# Side-chain swaps in a minibinder for the bacterial S23 ribosomal protein

The target was the bacterial S23 ribosomal protein, or possibly one domain of it.

Target sequence: MVLVKNWTDLNAWQKAHQLVIHIYKITKTYPKDELYALISQMRRASVSVAANITEGFHRETKKDRLHFYTMALTSLEEVKYYLILSKDLEYLDIKKAREIYSLTNEVGKLLRRWIQSQK

Starting binder sequence: MTRMERLLRAKAEKIKGKMLARLGKSPEVRRLIVELFRALKNGNYKEARALIVKLFDIEVEAEEDDQ

Backbone model:
């Protein structure tokens, strides 16, 4: 079993942080009328992924940790939906959308692997 | 109804039409579509978005199998 002392050493968190950076970057190019709509929703959801992983890491019981990790997975699904919508609205080209969607799948895989190691 | 809710409902209708035309005999697809529209009727938009993602993943996987 790998000992992890700081939440910043978690592979799932590191990948979630990369996702946040990508979401902020791509949403800079969205139309201004999305600032308080799609842009804000995408950014909030992506930050929630990372924040819930951090919160879960600091919880003392397995039940509490799983609760926060489940919320992170739920937020990740929200990000996936917004990527699909961004492509459908043509704010994001298909190549970039597929790249970031693949990143979301990678975050999910790493987080589920971490959850399994904590059982 | 907000703009984001209208877009969500429009996507749900588009997915229903496409998935039923192509994969309509799949019990899983039919069940997920029923759940999607039930979620929309009840205002459970978080659940509806998750179901759209699941249906999207099934659609993509089916397209890869056709190629």
């Amino acid at each position: 079993m790998v000992l992890v002392k700081n939440w910043t050493d978690l592979n799932a968190w590191q990948k979630a942080h990369q996702l946040v950076i990508h979401i902020y970057k791509i949403t800079k190019t969205y139309p201004k009328d999305e600032l308080y709509a799609l842009i804000s929703q995408m950014r909030r959801a992506s930050v929630s992924v990372a924040a819930n992983i951090t919160e879960g890491f600091h919880r003392e019981t397995k039940k509490d940790r799983l609760h926060f990790y489940t919320m992170a997975l739920t937020s990740l699904e929200e990000v996936k939906y917004y990527l699909i919508l961004s492509k459908d609205l043509e704010y994001l080209d298909i190549k970039k959308a597929r790249e970031i969607y693949s990143l979301t799948n990678e975050v999910g895989k790493l987080l589920r692997r971490w959850i399994q190691s904590q059982k | 109804m907000t703009r984001m809710e209208r877009l969500l409902r429009a996507k749900a209708e588009k997915i229903k039409g496409k998935m039923l035309a192509r994969l309509g005999k799949s019990p899983e697809v039919r069940r997920l579509i029923v759940e999607l529209f039930r979620a929309l009727k009840n205002g459970n938009y978080k659940e509806a978005r998750a179901l759209i993602v699941k249906l999207f993943d099934i659609e993509v996987e089916a397209e890869e199998d056709d190629q």

All structures and binding outcomes described here were computed, and none was measured.

## 1. R3K

As I read the prediction, R3K was a loss for binding. Arg3, in the binder's first helix, formed a salt bridge with target Glu34, and lysine kept that pairing, so the contacts did not readily explain the result. Arginine's longer reach and broad guanidinium group may have engaged the carboxylate better. The starting design remained the template.

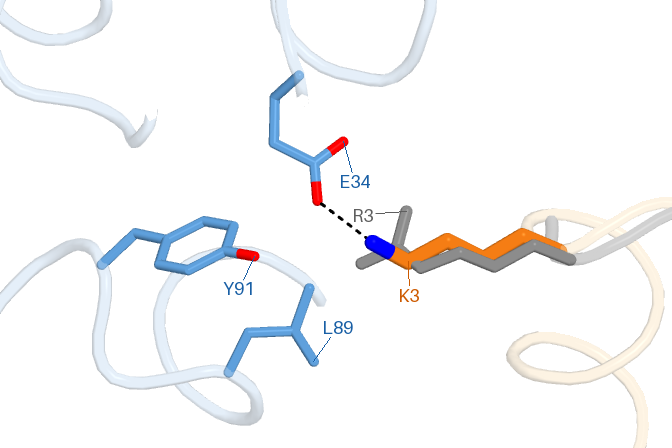
The R3K swap beside target Glu34, Leu89 and Tyr91, with the old side chain in gray, the new one in orange and target residues in blue. Here and below, any dashes link polar atoms that lie close in one sampled model; the text follows the consensus of the predictions, so the two can differ.

## 2. F56W

Following F56W, the complex with the target was predicted to be more stable. Phe56, in the binder's third helix, lay against target Ile84 and Tyr101. Tryptophan retained both partners and also reached target Lys87, while binder Lys11 settled against target Asp88. The larger indole probably covered this nonpolar patch more fully. This candidate became the template.

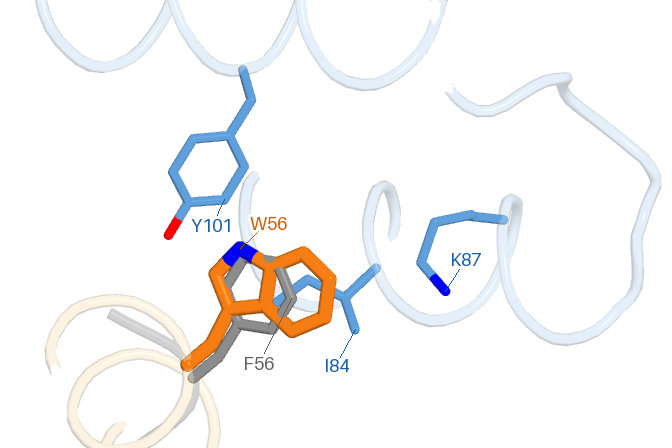
The F56W swap with target Ile84, Lys87 and Tyr101.

## 3. L8W and W56V

Applied to this binder, L8W and W56V were together predicted to be highly detrimental to binding. In the template, binder Leu8 met target Tyr81 from the first helix, and Trp56 covered target Ile84, Lys87 and Tyr101. The candidate could not be placed reliably on the target. Crowding at position 8 and lost aromatic surface at position 56 were both plausible causes, but could not be separated. Neither swap was kept.

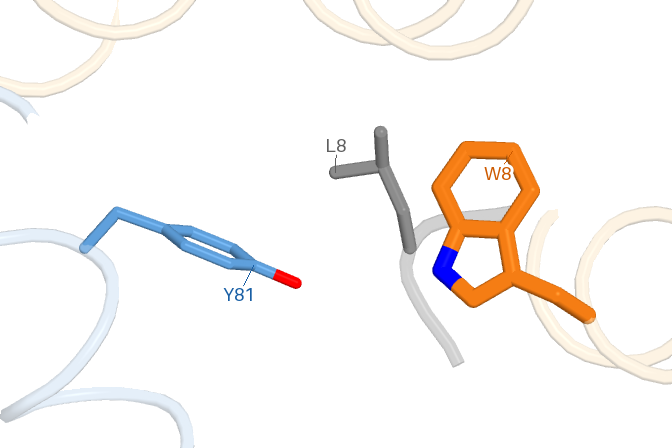
The L8W swap near target Tyr81, with the candidate laid onto the template's pose.

## 4. R49K

In my reading, R49K was a predicted gain for binding. Arg49, in the binder's third helix, formed a salt bridge with target Glu78 and rested on target Tyr81. Lysine preserved both interactions and added a hydrogen bond to target Tyr82, perhaps because its compact amino group fitted better among these residues.

Elsewhere, binder Met4, Lys46 and Ala50 gained packing against target Leu38, Glu78 and Glu77, respectively, while binder Lys11 lost its packing against target Asp88 but kept the salt bridge. The benefit may therefore have been spread across the interface. R49K joined F56W in the template.

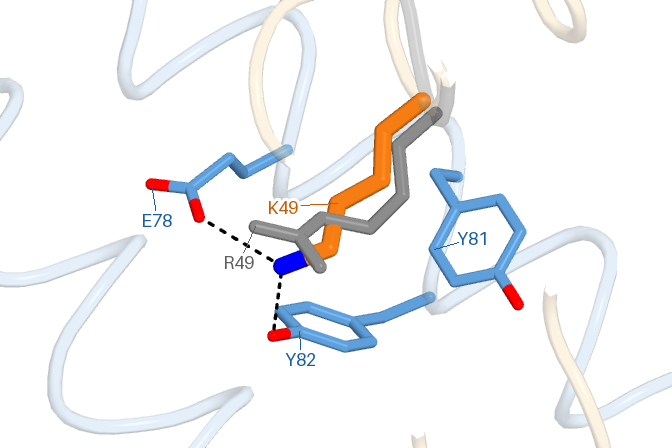
The R49K swap with target Glu78, Tyr81 and Tyr82.

## 5. M4K

After M4K, the modelled complex was far less stable. Met4, in the binder's first helix, had nestled against target Leu38 and Tyr82, whereas the lysine candidate had no dependable bound arrangement. Lysine resembles methionine in length, but its charge is costly to withdraw from water, which probably made it a poor match for this largely nonpolar site. The template kept Met4.

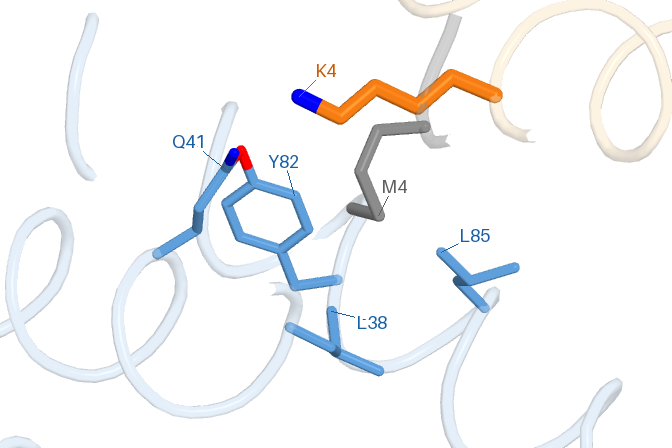
The M4K swap among target Leu38, Gln41, Tyr82 and Leu85.

## 6. W56F

In this binder, W56F was predicted to be strongly detrimental to binding. The restored phenylalanine still touched target Ile84 and Tyr101, as tryptophan did in the template, but the binder shifted. Its Met4 left target Leu38 and Tyr82 for Tyr81, and its Lys46 no longer lay against target Glu78. These distant changes suggested that the larger ring helped to seat the whole binder. Trp56 was retained.

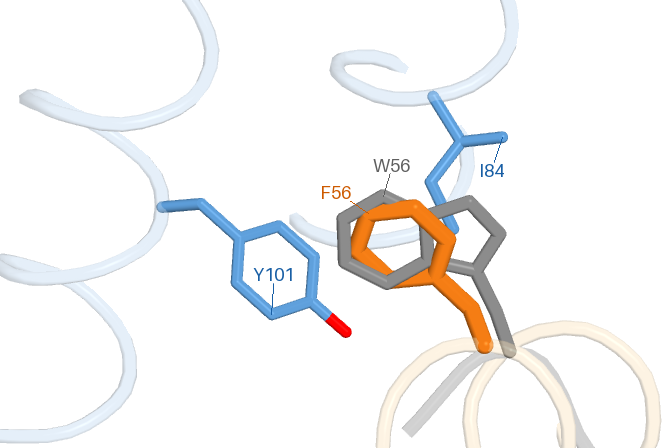
The W56F swap with target Ile84 and Tyr101.

## 7. L8Y and D57H

As I saw it, L8Y with D57H was a large computed loss for binding. Binder Leu8 had contacted target Tyr81, and Asp57, in the binder's third helix, had made a hydrogen bond to target Tyr101. No trustworthy pose emerged for the candidate. Tyrosine may have been too bulky, or histidine a poor substitute for the carboxylate as an acceptor, but neither swap could be blamed individually. The template was unchanged.

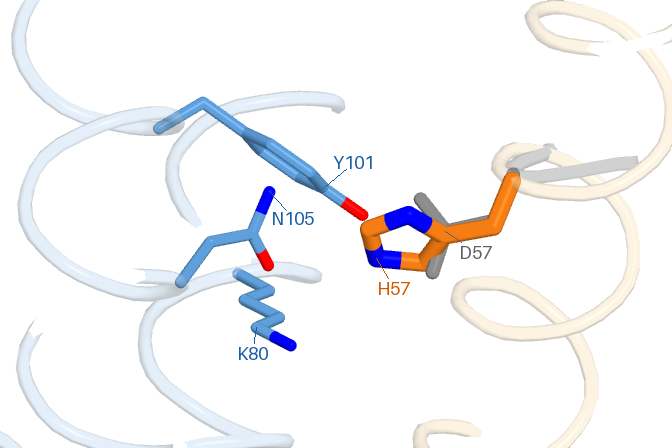
The D57H swap near target Lys80, Tyr101 and Asn105, with the candidate superimposed on the template's pose.

## 8. A50H and V53F

Following A50H and V53F, the complex was predicted to be much less stable. Both positions lay in the binder's third helix, where Ala50 met target Glu77 and Val53 met target Lys80 and Tyr81. With rings replacing these small side chains, the binding geometry became uncertain. Small residues let helices approach closely, and either ring might have obstructed that approach. Both swaps were discarded.

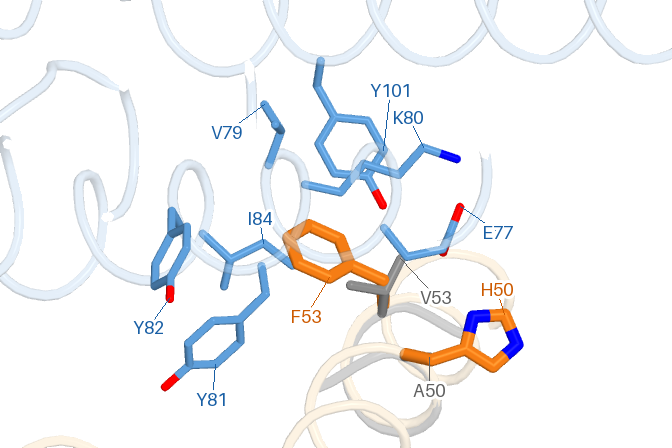
The A50H and V53F swaps laid onto the template's pose, with target residues including Glu77, Lys80, Tyr81 and Ile84.

## 9. V53Y

Applied alone, V53Y was predicted to be very harmful to binding. The fit of binder Val53 against target Lys80 and Tyr81 gave way to a complex that could not be modelled with confidence. An aromatic swap at this position was thus sufficient for a large loss, probably because a space suited to valine could not hold a ring. Val53 stayed in the template.

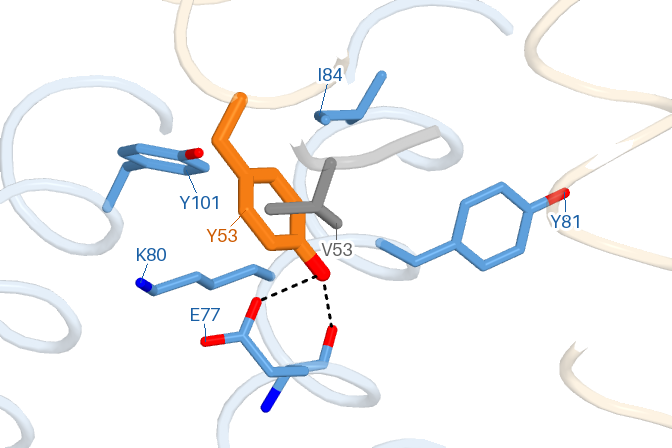
The V53Y swap with target Glu77, Lys80, Tyr81, Ile84 and Tyr101.

## 10. M4D and K46H

I read M4D with K46H as a predicted loss for binding. At binder position 4, aspartate exchanged methionine's packing against target Leu38 and Tyr82 for a hydrogen bond to target Gln41. In the binder's third helix, His46 touched target Thr74, whereas Lys46 had touched target Glu78. Binder Lys49 also lost its salt bridge to that glutamate, and binder Ala50 parted from target Glu77. The new contacts apparently did not repay the lost packing and charge pairing, although each swap's share was unknown. Neither was carried forward.

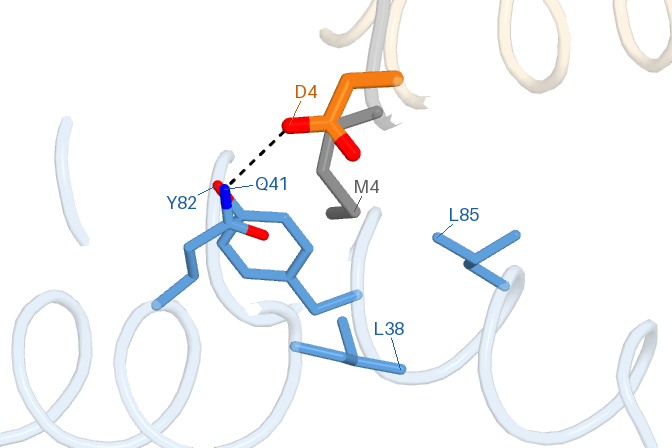
The M4D swap among target Leu38, Gln41, Tyr82 and Leu85.

## 11. I52F

With I52F in place, the computed complex was far less stable. Ile52, in the binder's third helix, was one of several residues gathered around target Tyr81, and its replacement left no well-defined binding mode. Aromatic rings can pack favorably together, but a rigid phenyl group probably lacked room here. The template retained isoleucine.

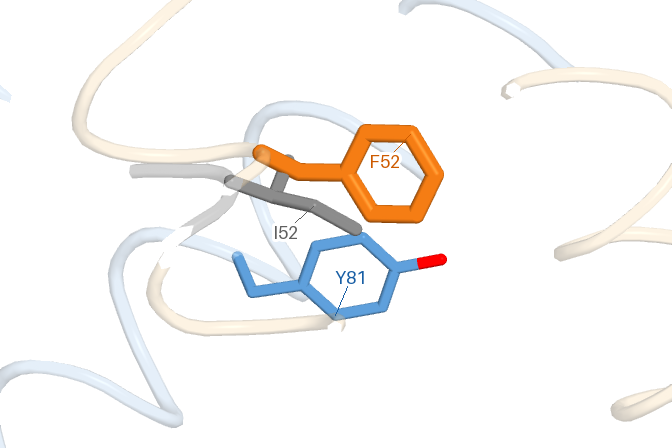
The I52F swap beside target Tyr81.

## 12. M4L and L51N

Applied together, M4L and L51N were predicted to be beneficial for binding. Binder Met4 had contacted target Leu38 and Tyr82, whereas leucine sat against target Ala37, Leu38 and Gln41. Position 51, in the binder's third helix, made no persistent target contact as either leucine or asparagine. A better fit of the branched side chain at position 4 was a plausible explanation, but an indirect contribution from L51N could not be excluded. Both swaps entered the template.

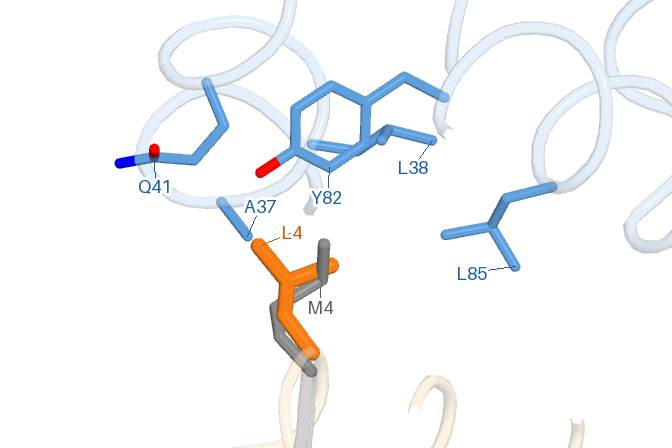
The M4L swap with target Ala37, Leu38, Gln41, Tyr82 and Leu85.

## 13. V60Q

To my eye, V60Q was a non-event for predicted binding. Val60, in the binder's third helix, had no lasting contact with the target, and the longer glutamine only grazed target Arg98. So marginal a contact at the edge of the interface presumably offered little. The swap was not adopted.

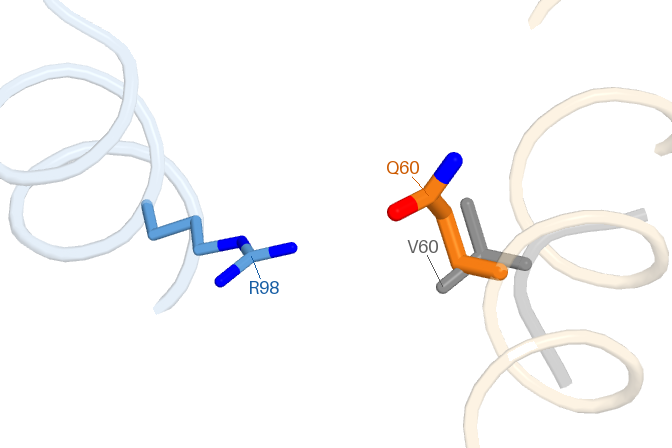
The V60Q swap near target Arg98.

## 14. K11R

Following K11R, the complex was expected to be less stable. Lys11, in the binder's first helix, formed a salt bridge with target Asp88. Arginine kept the bridge and added packing against the same residue, so the contacts did not account for the decline. Lys11 remained in the template.

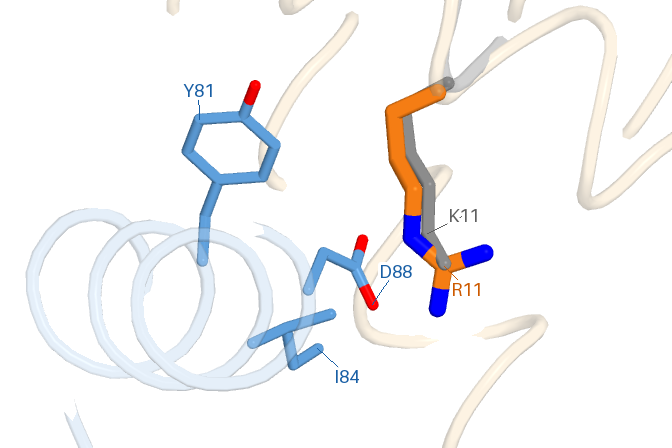
The K11R swap with target Tyr81, Ile84 and Asp88.

## 15. V53M

Introduced into this binder, V53M was predicted to be severely detrimental to binding. Binder Val53 had fitted against target Lys80 and Tyr81, but the methionine candidate found no reliable position on the target. Since a flexible nonpolar chain also fared badly, the difficulty at this site seemed to extend beyond rings to side chains longer than valine. The swap was dropped.

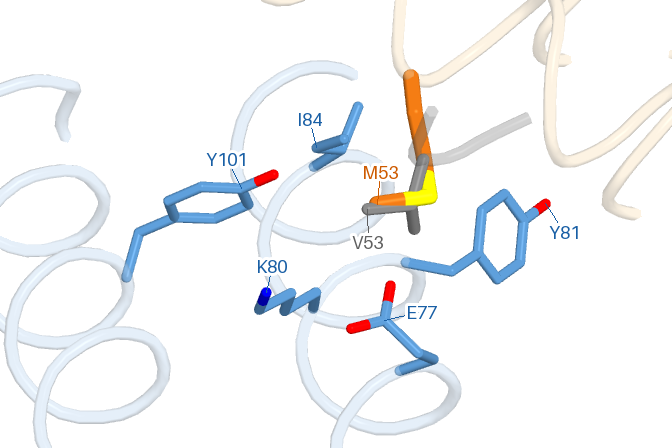
The V53M swap with target Glu77, Lys80, Tyr81, Ile84 and Tyr101.

## 16. R9H and K46R

As I interpreted it, R9H with K46R made little difference to computed binding. Position 9, in the binder's first helix, did not steadily engage the target with either side chain. Binder Lys46 lay against target Thr74 and Glu78, close to the like charge of target Arg44. Arginine kept the packing and formed a salt bridge with Glu78, while binder Ala50 lost contact with target Glu77. These changes may have offset one another, or each may have been minor. The template stood.

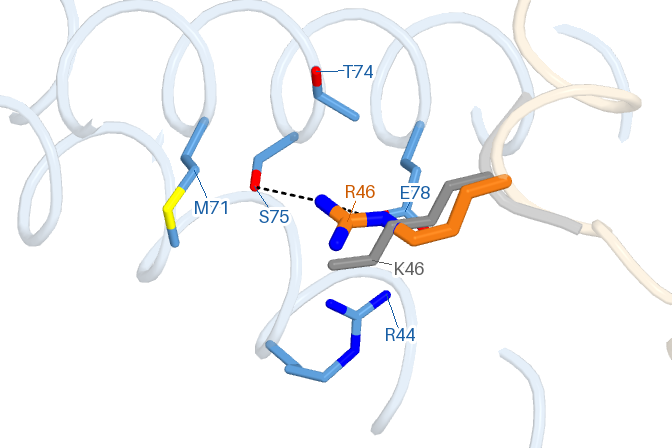
The K46R swap with target Arg44, Met71, Thr74, Ser75 and Glu78.

## 17. R3N

After R3N, the predicted complex was much less stable. Binder Arg3 had paired with target Glu34, whereas the short, neutral asparagine held no consistent target contact. Taken with the milder loss from R3K in the starting design, this suggested that the salt bridge mattered and that arginine supplied it best. Arg3 was kept.

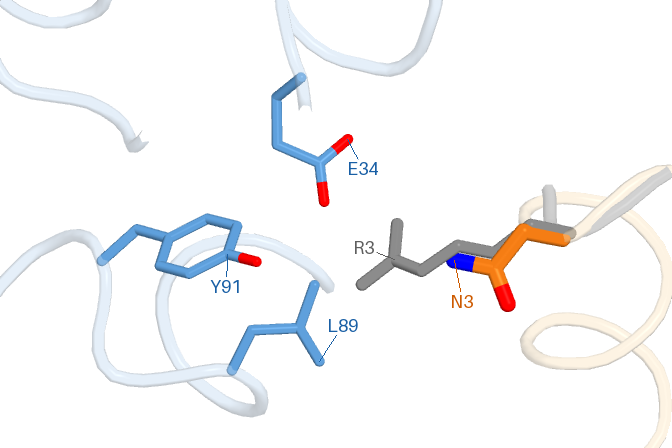
The R3N swap beside target Glu34, Leu89 and Tyr91.

## 18. K46R

Applied by itself, K46R was predicted to be neutral for binding. Binder Arg46 again preserved lysine's contacts with target Thr74 and Glu78 and added a salt bridge to the latter, this time without the loss at binder Ala50. The contacts left the lack of benefit unexplained, although a surface salt bridge often barely repays the cost of displacing water. The template kept Lys46.

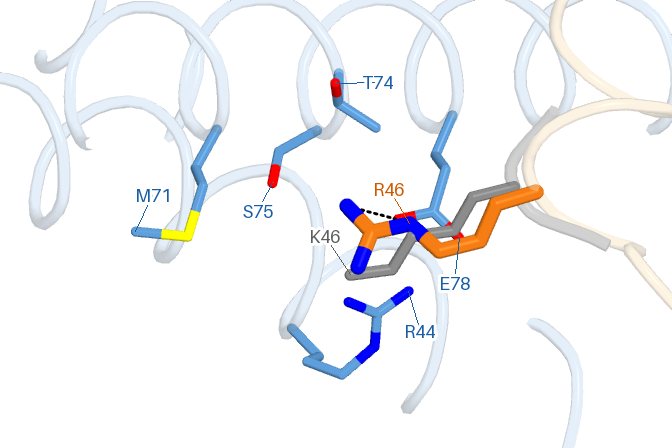
The K46R swap among target Arg44, Met71, Thr74, Ser75 and Glu78.

## The final design and the target's preferences

The best design was candidate 12, which carried M4L, R49K, L51N and F56W. It was predicted to bind far better than the starting design, and its interface was modelled with confidence.

Final binder sequence: MTRLERLLRAKAEKIKGKMLARLGKSPEVRRLIVELFRALKNGNYKEAKANIVKLWDIEVEAEEDDQ

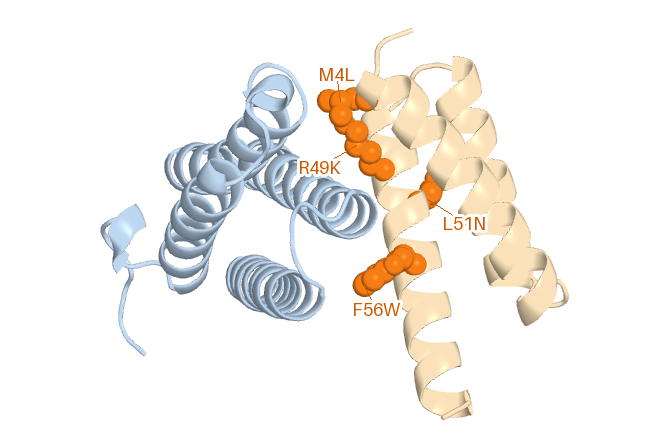
The whole final complex, with the target in pale blue, the binder in pale orange and the side chains that differ from the start as orange spheres.

The predictions favored a close aliphatic fit around target Tyr81, supplied by binder Leu8, Ile52 and Val53, with the small Ala50 against target Glu77. Binder position 56 did best with tryptophan over target Ile84 and Tyr101, beside the hydrogen bond from binder Asp57 to that tyrosine. Binder position 4 favored a nonpolar side chain against target Leu38, with leucine present in the best design.

Around this core, the predictions favored a particular basic residue for each acidic partner: binder Arg3 for target Glu34, binder Lys11 for target Asp88, and binder Lys49 for target Glu78, with a further hydrogen bond to target Tyr82. Lysine and arginine were interchangeable at binder position 46, and the swaps tried at positions 9, 51 and 60 appeared to be tolerated.

The changes to avoid in the binder, according to the predictions, were larger side chains at positions 52 and 53, a smaller one at 56, charge at 4, loss of charge at 3, and exchange of the preferred basic residues at 3, 11 and 49. Rings at positions 8, 50 and 57 also warranted caution, although they, like aspartate at position 4, were tried only alongside another swap.